Designing a minibinder against molybdenum cofactor guanylyltransferase

The target is molybdenum cofactor guanylyltransferase from Hyphomicrobiales: MSGSIAGLVLAGGLSRRMGGGEKGLQLLGGQTMISRVIDRIAPQVETLAINANADPEPYLQFGLPVLPDTIGGHAGPLAGVLTGLEWASTLPGVTHLVSAATDTPFLPLDLVRRFAVLSGPERIVIARSEGNRHPVFGLWPVALREDLAEWLATSDTMKVLAWVHRHDFTFCDFEAAGDDAPDPFFNANTPDELAEAERYLAGTAA

The starting design is a 69-residue minibinder: MEEEEEERLRREAIQFFAFQNQLVEAERKKGKKEEVVKEVKEQWKIYKTSKSFEEARKGYEELLREARR

Co-folded model of the target and the binder:
């Protein structure tokens, strides 16, 4: 019997670490990018929460659990992952956590299914597409939560892959849906990229 | 000492998570998203304003009792 998978959307802290505002709250086709992320990942997991670090207000509207961090002063996605693993440890039957960014509106609808095929009790799975690693999108065993907590307390680096490489892990490779489709882990950084995403979205809705 | 403070923060967050899970579950059984939003907001208020682990726990317990009515 395999255990359940819980999901976590990494908000707030990720935006600070990337130097931008709350990019997930920007609109794409009349809907915030975080709302599109939630719509796509919620059906794939047993339960979903948002990690908002210190300020829950922008995220309350979604009717999901909103979680504070379990440690202070750390930057980087692993602080959010630890928060999610600690939260997941309070949920009966949950063995793994999947993490997602707020600003990836085209994330795969088979993300968690693809991760689950590769999973193991202590194996980390990290998303990859077009040769690029996307460590914000990972499958994290709850069994590793204490190891991560200790590592973050004592490590000189907050780089995700530095910790991942200490464990059994693999990459899950994803492809764009077609020639005109954006990368599944696309996030818009410029007005031109946003306009291209808008055109793609309009074309597929037809 | 810093390690003791980190462990305290971690314990407080885990308490928060356990109560929030129960609050959200109780309100979802009632079928109204607005009640989930309200309860999450109230729990965060208790979290931010409580002066001790025990004060926060009592606040969460009262909130959960109300949610389960």
């Amino acid at each position: 019997m395999s255990g359940s998978i819980a999901g976590l959307v990494l908000a707030g802290g990720l935006s600070r670490r990337m130097g931008g505002g709350e990019k997930g709250l920007q609109l794409l086709g009349g809907q915030t990018m975080i709302s599109r992320v939630i719509d796509r990942i919620a059906p794939q997991v047993e339960t979903l929460a948002i990690n908002a670090n210190a300020d829950p207000e922008p995220y309350l509207q979604f009717g999901l659990p909103v979680l504070p961090d379990t440690i202070g002063g750390h930057a980087g996605p692993l602080a959010g992952v630890l928060t999610g693993l600690e939260w997941a440890s309070t949920l009966p039957g949950v063995t793994h956590l999947v993490s997602a960014a707020t600003d990836t509106p085209f994330l795969p609808l088979d993300l968690v299914r693809r991760f689950a095929v590769l999973s193991g009790p202590e194996r980390i799975v990290i998303a990859r597409s077009e040769g690029n690693r996307h460590p914000v999108f990972g499958l994290w065993p709850v069994a590793l939560r204490e190891d991560l907590a200790e590592w973050l307390a004592t490590s000189d680096t907050m780089k995700v892959l530095a910790w991942v490489h200490r464990h059994d892990f693999t990459f899950c490779d994803f492809e764009a849906a077609g020639d005109d489709a954006p990368d599944p882990f696309f996030n818009a950084n410029t007005p031109d990229e946003l306009a291209e995403a808008e055109r793609y979205l309009a074309g597929t809705a037809a | 000492m810093e390690e003791e403070e980190e462990e305290r923060l971690r314990r407080e967050a885990i308490q928060f998570f356990a109560f929030q899970n129960q609050l959200v579950e109780a309100e979802r059984k009632k079928g109204k998203k607005e009640e989930v939003v309200k309860e999450v907001k109230e729990q965060w208020k208790i979290y931010k304003t409580s002066k001790s682990f025990e004060e926060a726990r009592k606040g969460y317990e009262e909130l959960l009792r109300e949610a389960r009515r």

Every structure and every verdict on binding here is computed rather than measured.

Against the target, the Phe16→Val + Gln20→Asn + Trp44→Glu mutant is predicted to perform far worse than the starting design. On the binder's first helix, Phe16 rests on target Pro68 and Gln20 hydrogen-bonds to the backbone of target Val66. On its second, Trp44 bonds to that same backbone and covers target Pro56, Val66, Leu67 and Pro68. The mutant cannot be placed reliably, perhaps because smaller or charged side chains suit this nonpolar patch poorly.

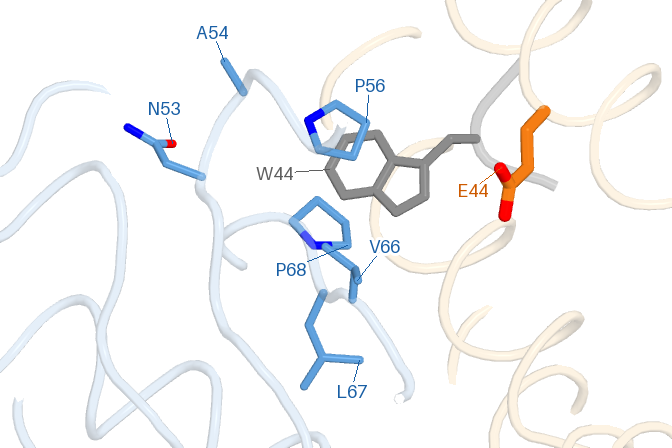
Trp44→Glu laid onto the earlier pose near target Pro56, Val66 and Pro68, with the old side chain gray, the new one orange and target residues blue. Only one of the repeated predictions is pictured each time, with dashes for its possible hydrogen bonds; the text goes by what most predictions agree on, which may be fewer bonds.

Within the binder, Glu6→Trp + Gln20→Ile sharply decreases predicted affinity and leaves the pose uncertain. Glu6 only grazes the target loop around Ile71, where tryptophan adds much bulk. Isoleucine cannot reproduce the side-chain hydrogen bond of Gln20, so either swap could be responsible.

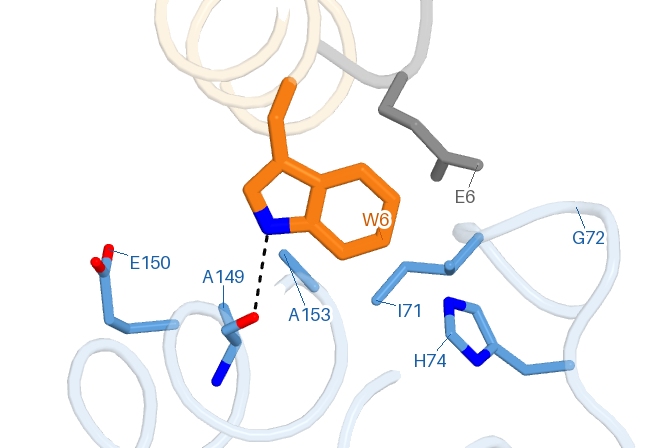
Glu6→Trp beside target Ile71, His74 and Ala153.

Predicted affinity for Phe16→Leu + Phe17→Met + Tyr47→Ile goes far down. All three original rings touch target Pro68, and Phe17 also meets target Leu67, Thr70, Glu86 and Trp87. The replacements are hydrophobic yet give no dependable pose, which suggests that shape matters here as well as greasiness.

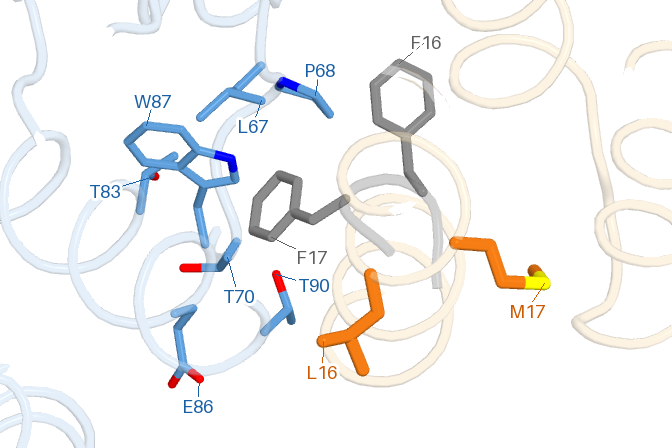
Phe17→Met and Phe16→Leu laid onto the earlier pose, with target Leu67, Pro68 and Trp87.

Glu6→Ala + Asn21→Asp + Val36→Thr is expected to render the binder much less potent. Asn21 hydrogen-bonds to target Trp87 and Thr90, while Val36 lies against target Gly63. Adding charge at the first site and polarity at the second may be costly, though there is no trustworthy pose to check.

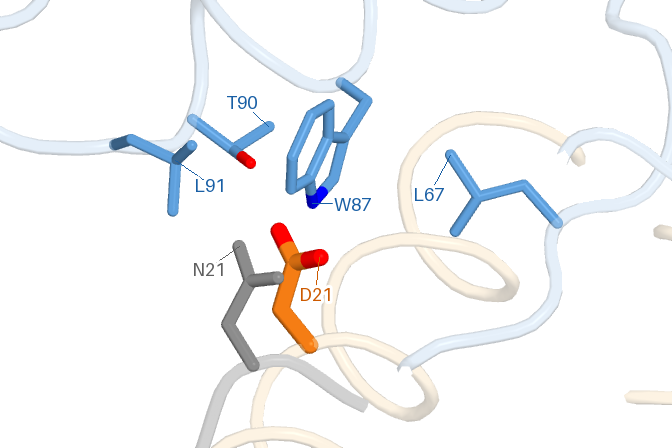
Asn21→Asp laid onto the earlier pose, with target Trp87, Thr90 and Leu91.

The computed outcome of Phe17→Tyr + Ala18→Lys + Val37→Lys is a gain in binding. Tyr17 keeps most of the old ring's packing and adds hydrogen bonds to target Thr70 and to the backbones of target Pro68 and Thr70. Lys18 reaches target Thr90, where alanine had no steady contact, and Lys37 keeps target Leu60 but leaves Gln61. Elsewhere, binder Arg28 and Lys33 lose their bonds to the target backbone. A hydroxyl that satisfies polar groups in the loop is a plausible source of the gain, but it is not tested alone. All three swaps are carried forward in the best design so far.

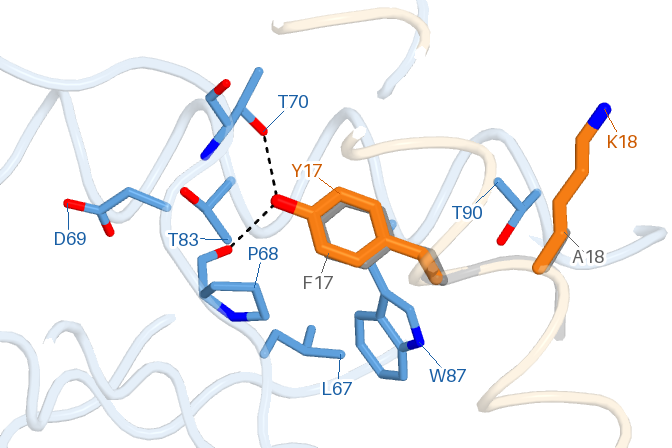
Phe17→Tyr and Ala18→Lys with target Pro68, Thr70, Trp87 and Thr90.

Should Glu6→Asp + Tyr47→Ser be made in that design, recognition of the target is predicted to deteriorate badly. Glu6 makes only glancing contacts, whereas Tyr47 leans on target Pro68. Serine is probably too small to replace the ring, although the mutant's placement is unresolved.

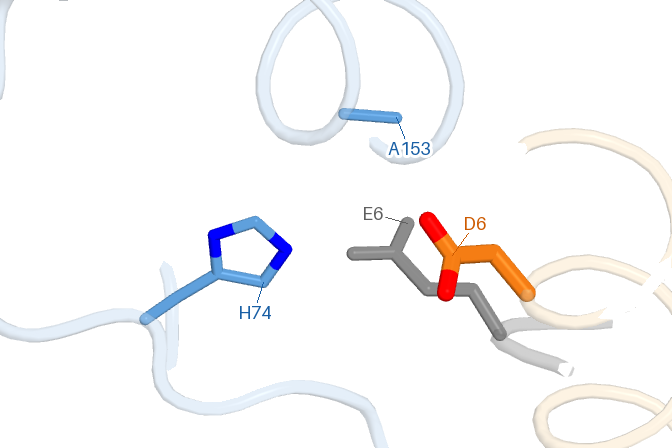
Glu6→Asp near target His74 and Ala153.

The Gln20→Tyr + Asn21→Glu mutant is modelled as performing far worse than the best design so far, with no clear way to dock. The two binder amides supply hydrogen bonds to the target's Val66 backbone, Trp87 and Thr90. A bulky ring and a longer, charged side chain are unlikely to preserve that geometry.

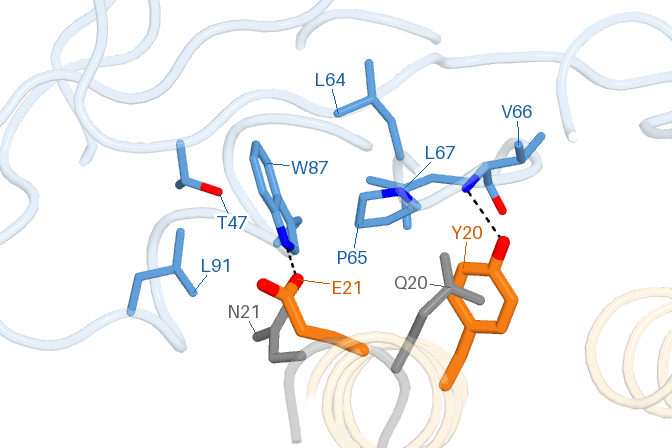
Gln20→Tyr and Asn21→Glu with target Pro65, Val66 and Trp87.

The Met1→Tyr + Lys18→Pro change greatly decreases the binder's computed affinity, and no convincing pose emerges. Met1 merely brushes target Gly72, while Lys18 touches target Thr90. Proline lacks the backbone NH that a helix needs, so it may distort the first helix right beside binder Tyr17.

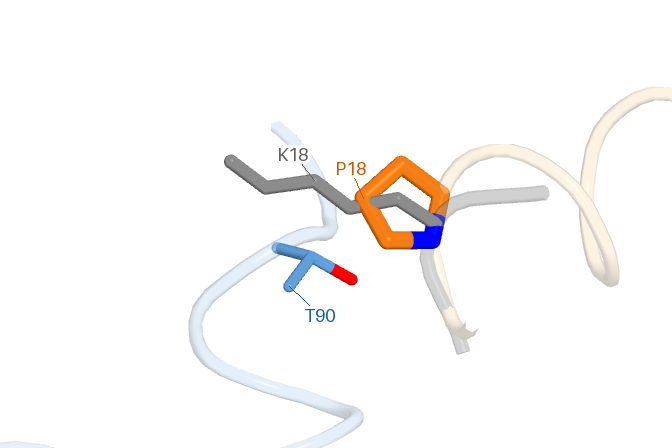
Lys18→Pro beside target Thr90.

Predicted affinity for Glu3→Arg + Glu6→Arg goes up. Neither glutamate, near the start of the first helix, has a firm contact. Arg3 now forms a salt bridge with target Glu150, and Arg6 lies against target Ala153. Trading negative for positive charge probably suits this target helix, which also carries Glu146. Both swaps join the best design so far.

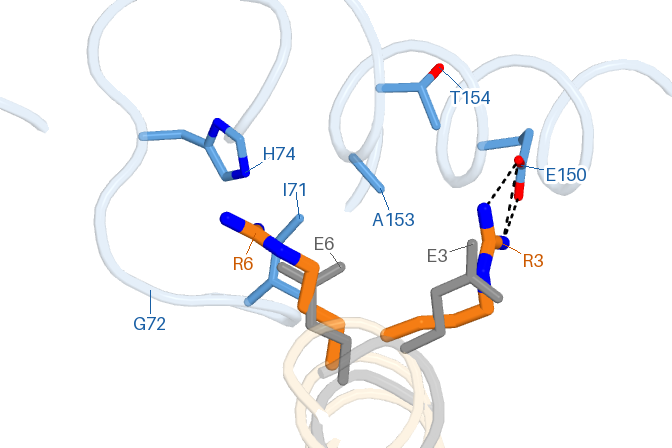
Glu3→Arg and Glu6→Arg with target Ile71, Glu150 and Ala153.

Arg10→Trp + Gln20→Val + Lys37→Phe is predicted to leave the binder far less potent than that design. Arg10, on the first helix, forms salt bridges with target Glu86 and Glu146, which tryptophan cannot make. Valine also forfeits the Gln20 hydrogen bond, and phenylalanine puts a ring where Lys37 meets target Leu60. Without a credible pose, these effects remain conjecture.

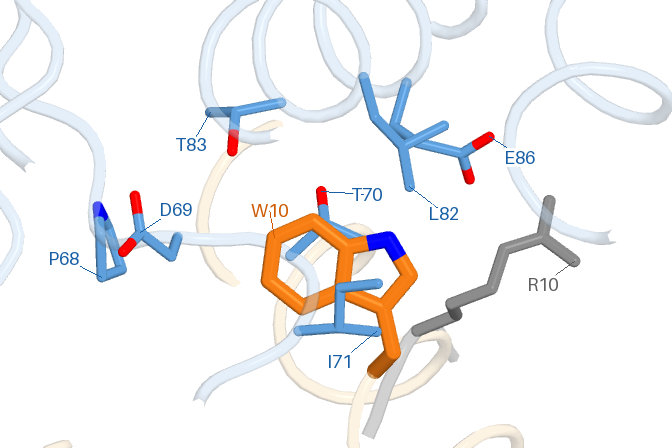
Arg10→Trp laid onto the earlier pose, with target Thr70, Ile71 and Glu86.

The modelled outcome of Arg10→His + Ala13→His + Lys37→Leu is a large loss of binding, with no settled pose. Histidine is shorter than arginine and mostly neutral, a poor substitute between the target's glutamates. At binder position 13 it may also crowd target Thr70, against which alanine fits.

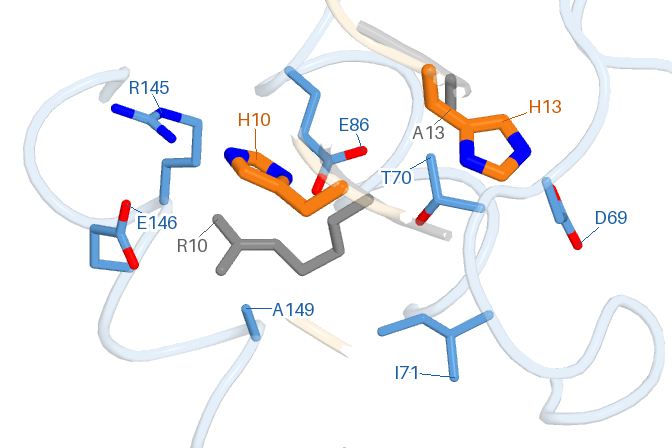
Arg10→His and Ala13→His with target Thr70, Glu86 and Glu146.

Should Ala13→Met + Gln20→Leu be made, recognition is expected to deteriorate sharply. Met13 still touches target Thr70, but Leu20 only skims target Val66 and Leu67, losing both the backbone hydrogen bond and the packing on target Pro65. Binder Val24 picks up Pro65, while binder Lys33 and Val36 each lose a contact. The missing glutamine is a likely cause, though methionine may contribute.

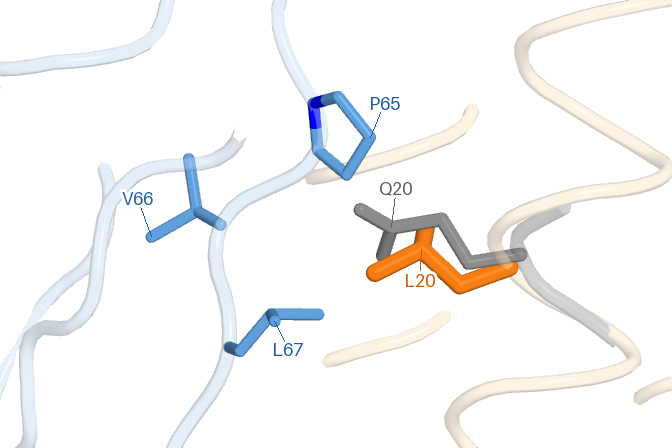
Gln20→Leu with target Pro65, Val66 and Leu67.

Against the target, Arg6→Tyr + Lys33→Arg + Tyr47→His is predicted to perform about on par with the best design so far. Tyr6 spreads over target Ile71, Ala149 and Ala153 and bonds to the Ala149 backbone. Arg33 trades contact with target Gly63 for a hydrogen bond to the backbone of target Gln61, and His47 keeps a ring on target Pro68. These positions seem to allow alternatives, although gains and losses could be cancelling. The swaps are not kept.

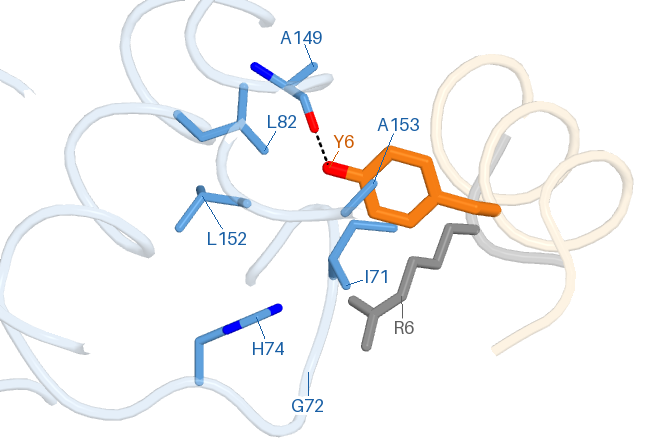
Arg6→Tyr with target Ile71, Ala149 and Ala153.

Within the binder, Ala13→Leu + Phe16→Leu + Lys48→Pro cuts predicted affinity steeply. Leu13 meets target Ile71 instead of Thr70, Leu16 loses target Pro68, and Pro48 gives up the lysine's hydrogen bond to the backbone of target Ala54. The binder shifts, and its Arg10 and Tyr17 lose some packing. Extra bulk at 13, the missing ring and a proline in the second helix could each unsettle the fit.

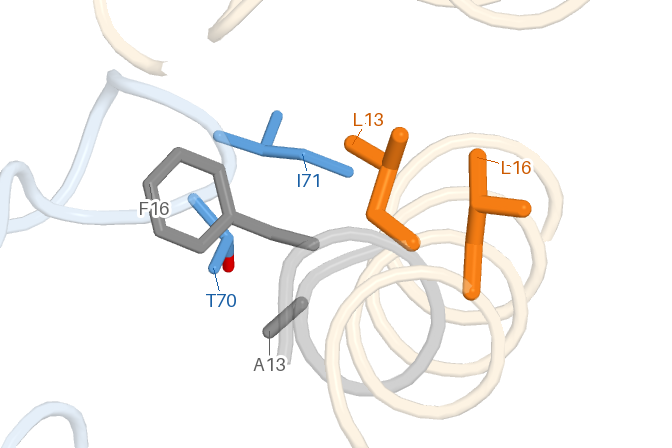
Ala13→Leu and Phe16→Leu near target Thr70 and Ile71, with the old binder laid onto the new pose.

Predicted affinity for Arg3→Ala + Arg28→Gln drops a long way. Ala3 loses the salt bridge to target Glu150, while Gln28 gives up only faint contacts around target Gly63 and Pro65. That points toward Arg3, but binder Tyr17 also loses its hydrogen bonds to target Thr70, a distant change that the local contacts do not explain.

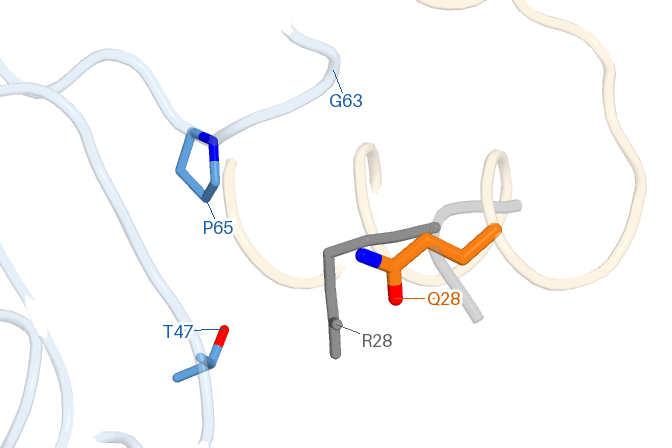
Arg28→Gln with target Thr47, Gly63 and Pro65.

Ala13→Val + Phe16→Asp is expected to make the binder much less potent. Val13 stays on target Thr70, but Asp16 has no steady contact in place of the ring on target Pro68. The pose moves, and binder Asn21 loses its bond to target Thr90. A short acid is probably a poor partner for proline, and branched valine may also strain the helix.

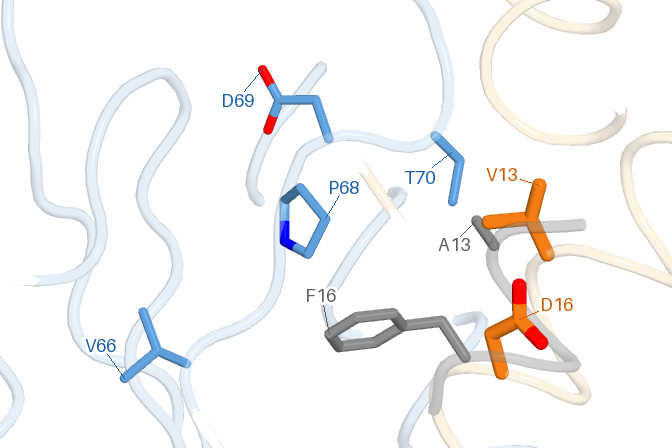
Ala13→Val and Phe16→Asp with target Pro68, Asp69 and Thr70.

The predicted outcome of Arg10→Leu + Lys37→Leu + Lys41→Phe is a heavy loss of binding, and the complex is poorly defined. Both lysines lie on target Leu60, which hydrophobic replacements might suit. However, Lys41 also pairs with target Glu57, as Arg10 does with target Glu86 and Glu146. Removing salt bridges from both helices probably outweighs any added packing.

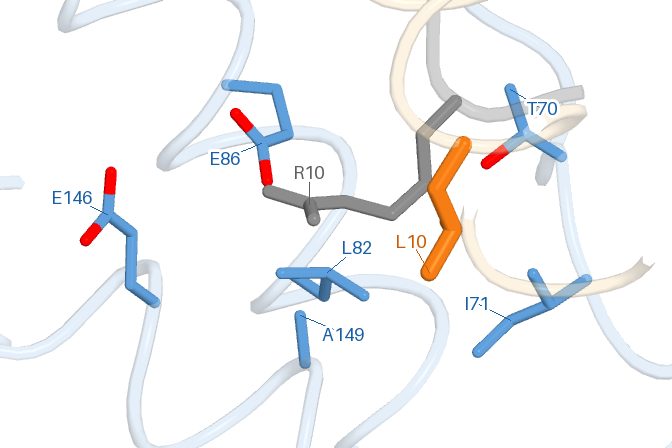
Arg10→Leu with target Thr70, Glu86 and Glu146.

Should Arg6→Tyr + Lys33→Leu + Val40→Trp be made, modelled recognition deteriorates greatly. Tyr6 keeps target Ala153, Leu33 slips off target Gly63, and Trp40 adds target Pro65 to the valine's contacts with Leu60 and Val66. Meanwhile binder Arg10 loses its packing on target Thr70, Tyr17 loses its bonds to that residue, and binder Glu7 comes near the like-charged target Glu146. Since Tyr6 is tolerated in an earlier mutant, suspicion falls on the other swaps, with tryptophan perhaps acting as a wedge.

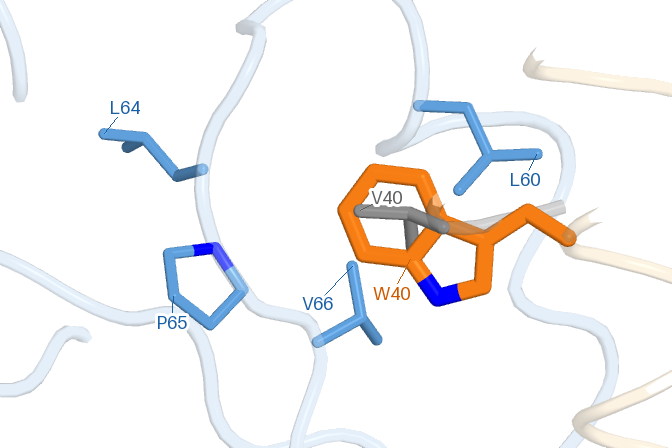
Val40→Trp with target Leu60, Pro65 and Val66.

The best design overall carries Glu3→Arg + Glu6→Arg + Phe17→Tyr + Ala18→Lys + Val37→Lys and is predicted to bind far better than the start, with a confidently modelled interface: MEREERERLRREAIQFYKFQNQLVEAERKKGKKEEVKKEVKEQWKIYKTSKSFEEARKGYEELLREARR

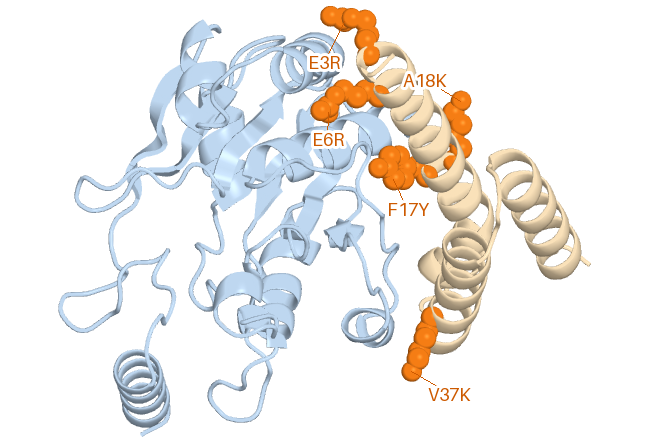
The final complex, with the target pale blue, the binder pale orange and the side chains that differ from the start as orange spheres.

The predictions favor a binder that covers the target's Pro65 to Thr70 loop with rings and hydrogen-bonds to its backbone. Binder Phe16, Tyr17, Trp44 and Tyr47 surround target Pro68, and histidine appears acceptable at 47. Tyr17 bonds to target Pro68 and Thr70, Gln20 and Trp44 to target Val66, and Asn21 to target Trp87 and Thr90. Compact side chains are favored at Ala13 and Val40. Around this core, the predictions favor positive charge facing the target's acids: binder Arg3 with target Glu150, Arg10 with target Glu86 and Glu146, and Lys41 with target Glu57. Binder positions 6 and 33 look more adaptable, and lysines at 18 and 37 fit against target Thr90 and Leu60.

The predictions disfavor removing the central rings, replacing Gln20, making position 21 acidic, stripping the salt bridges, enlarging positions 13 or 40, and putting proline in either helix. Every mutant combines swaps, so each of these single-position preferences is an inference.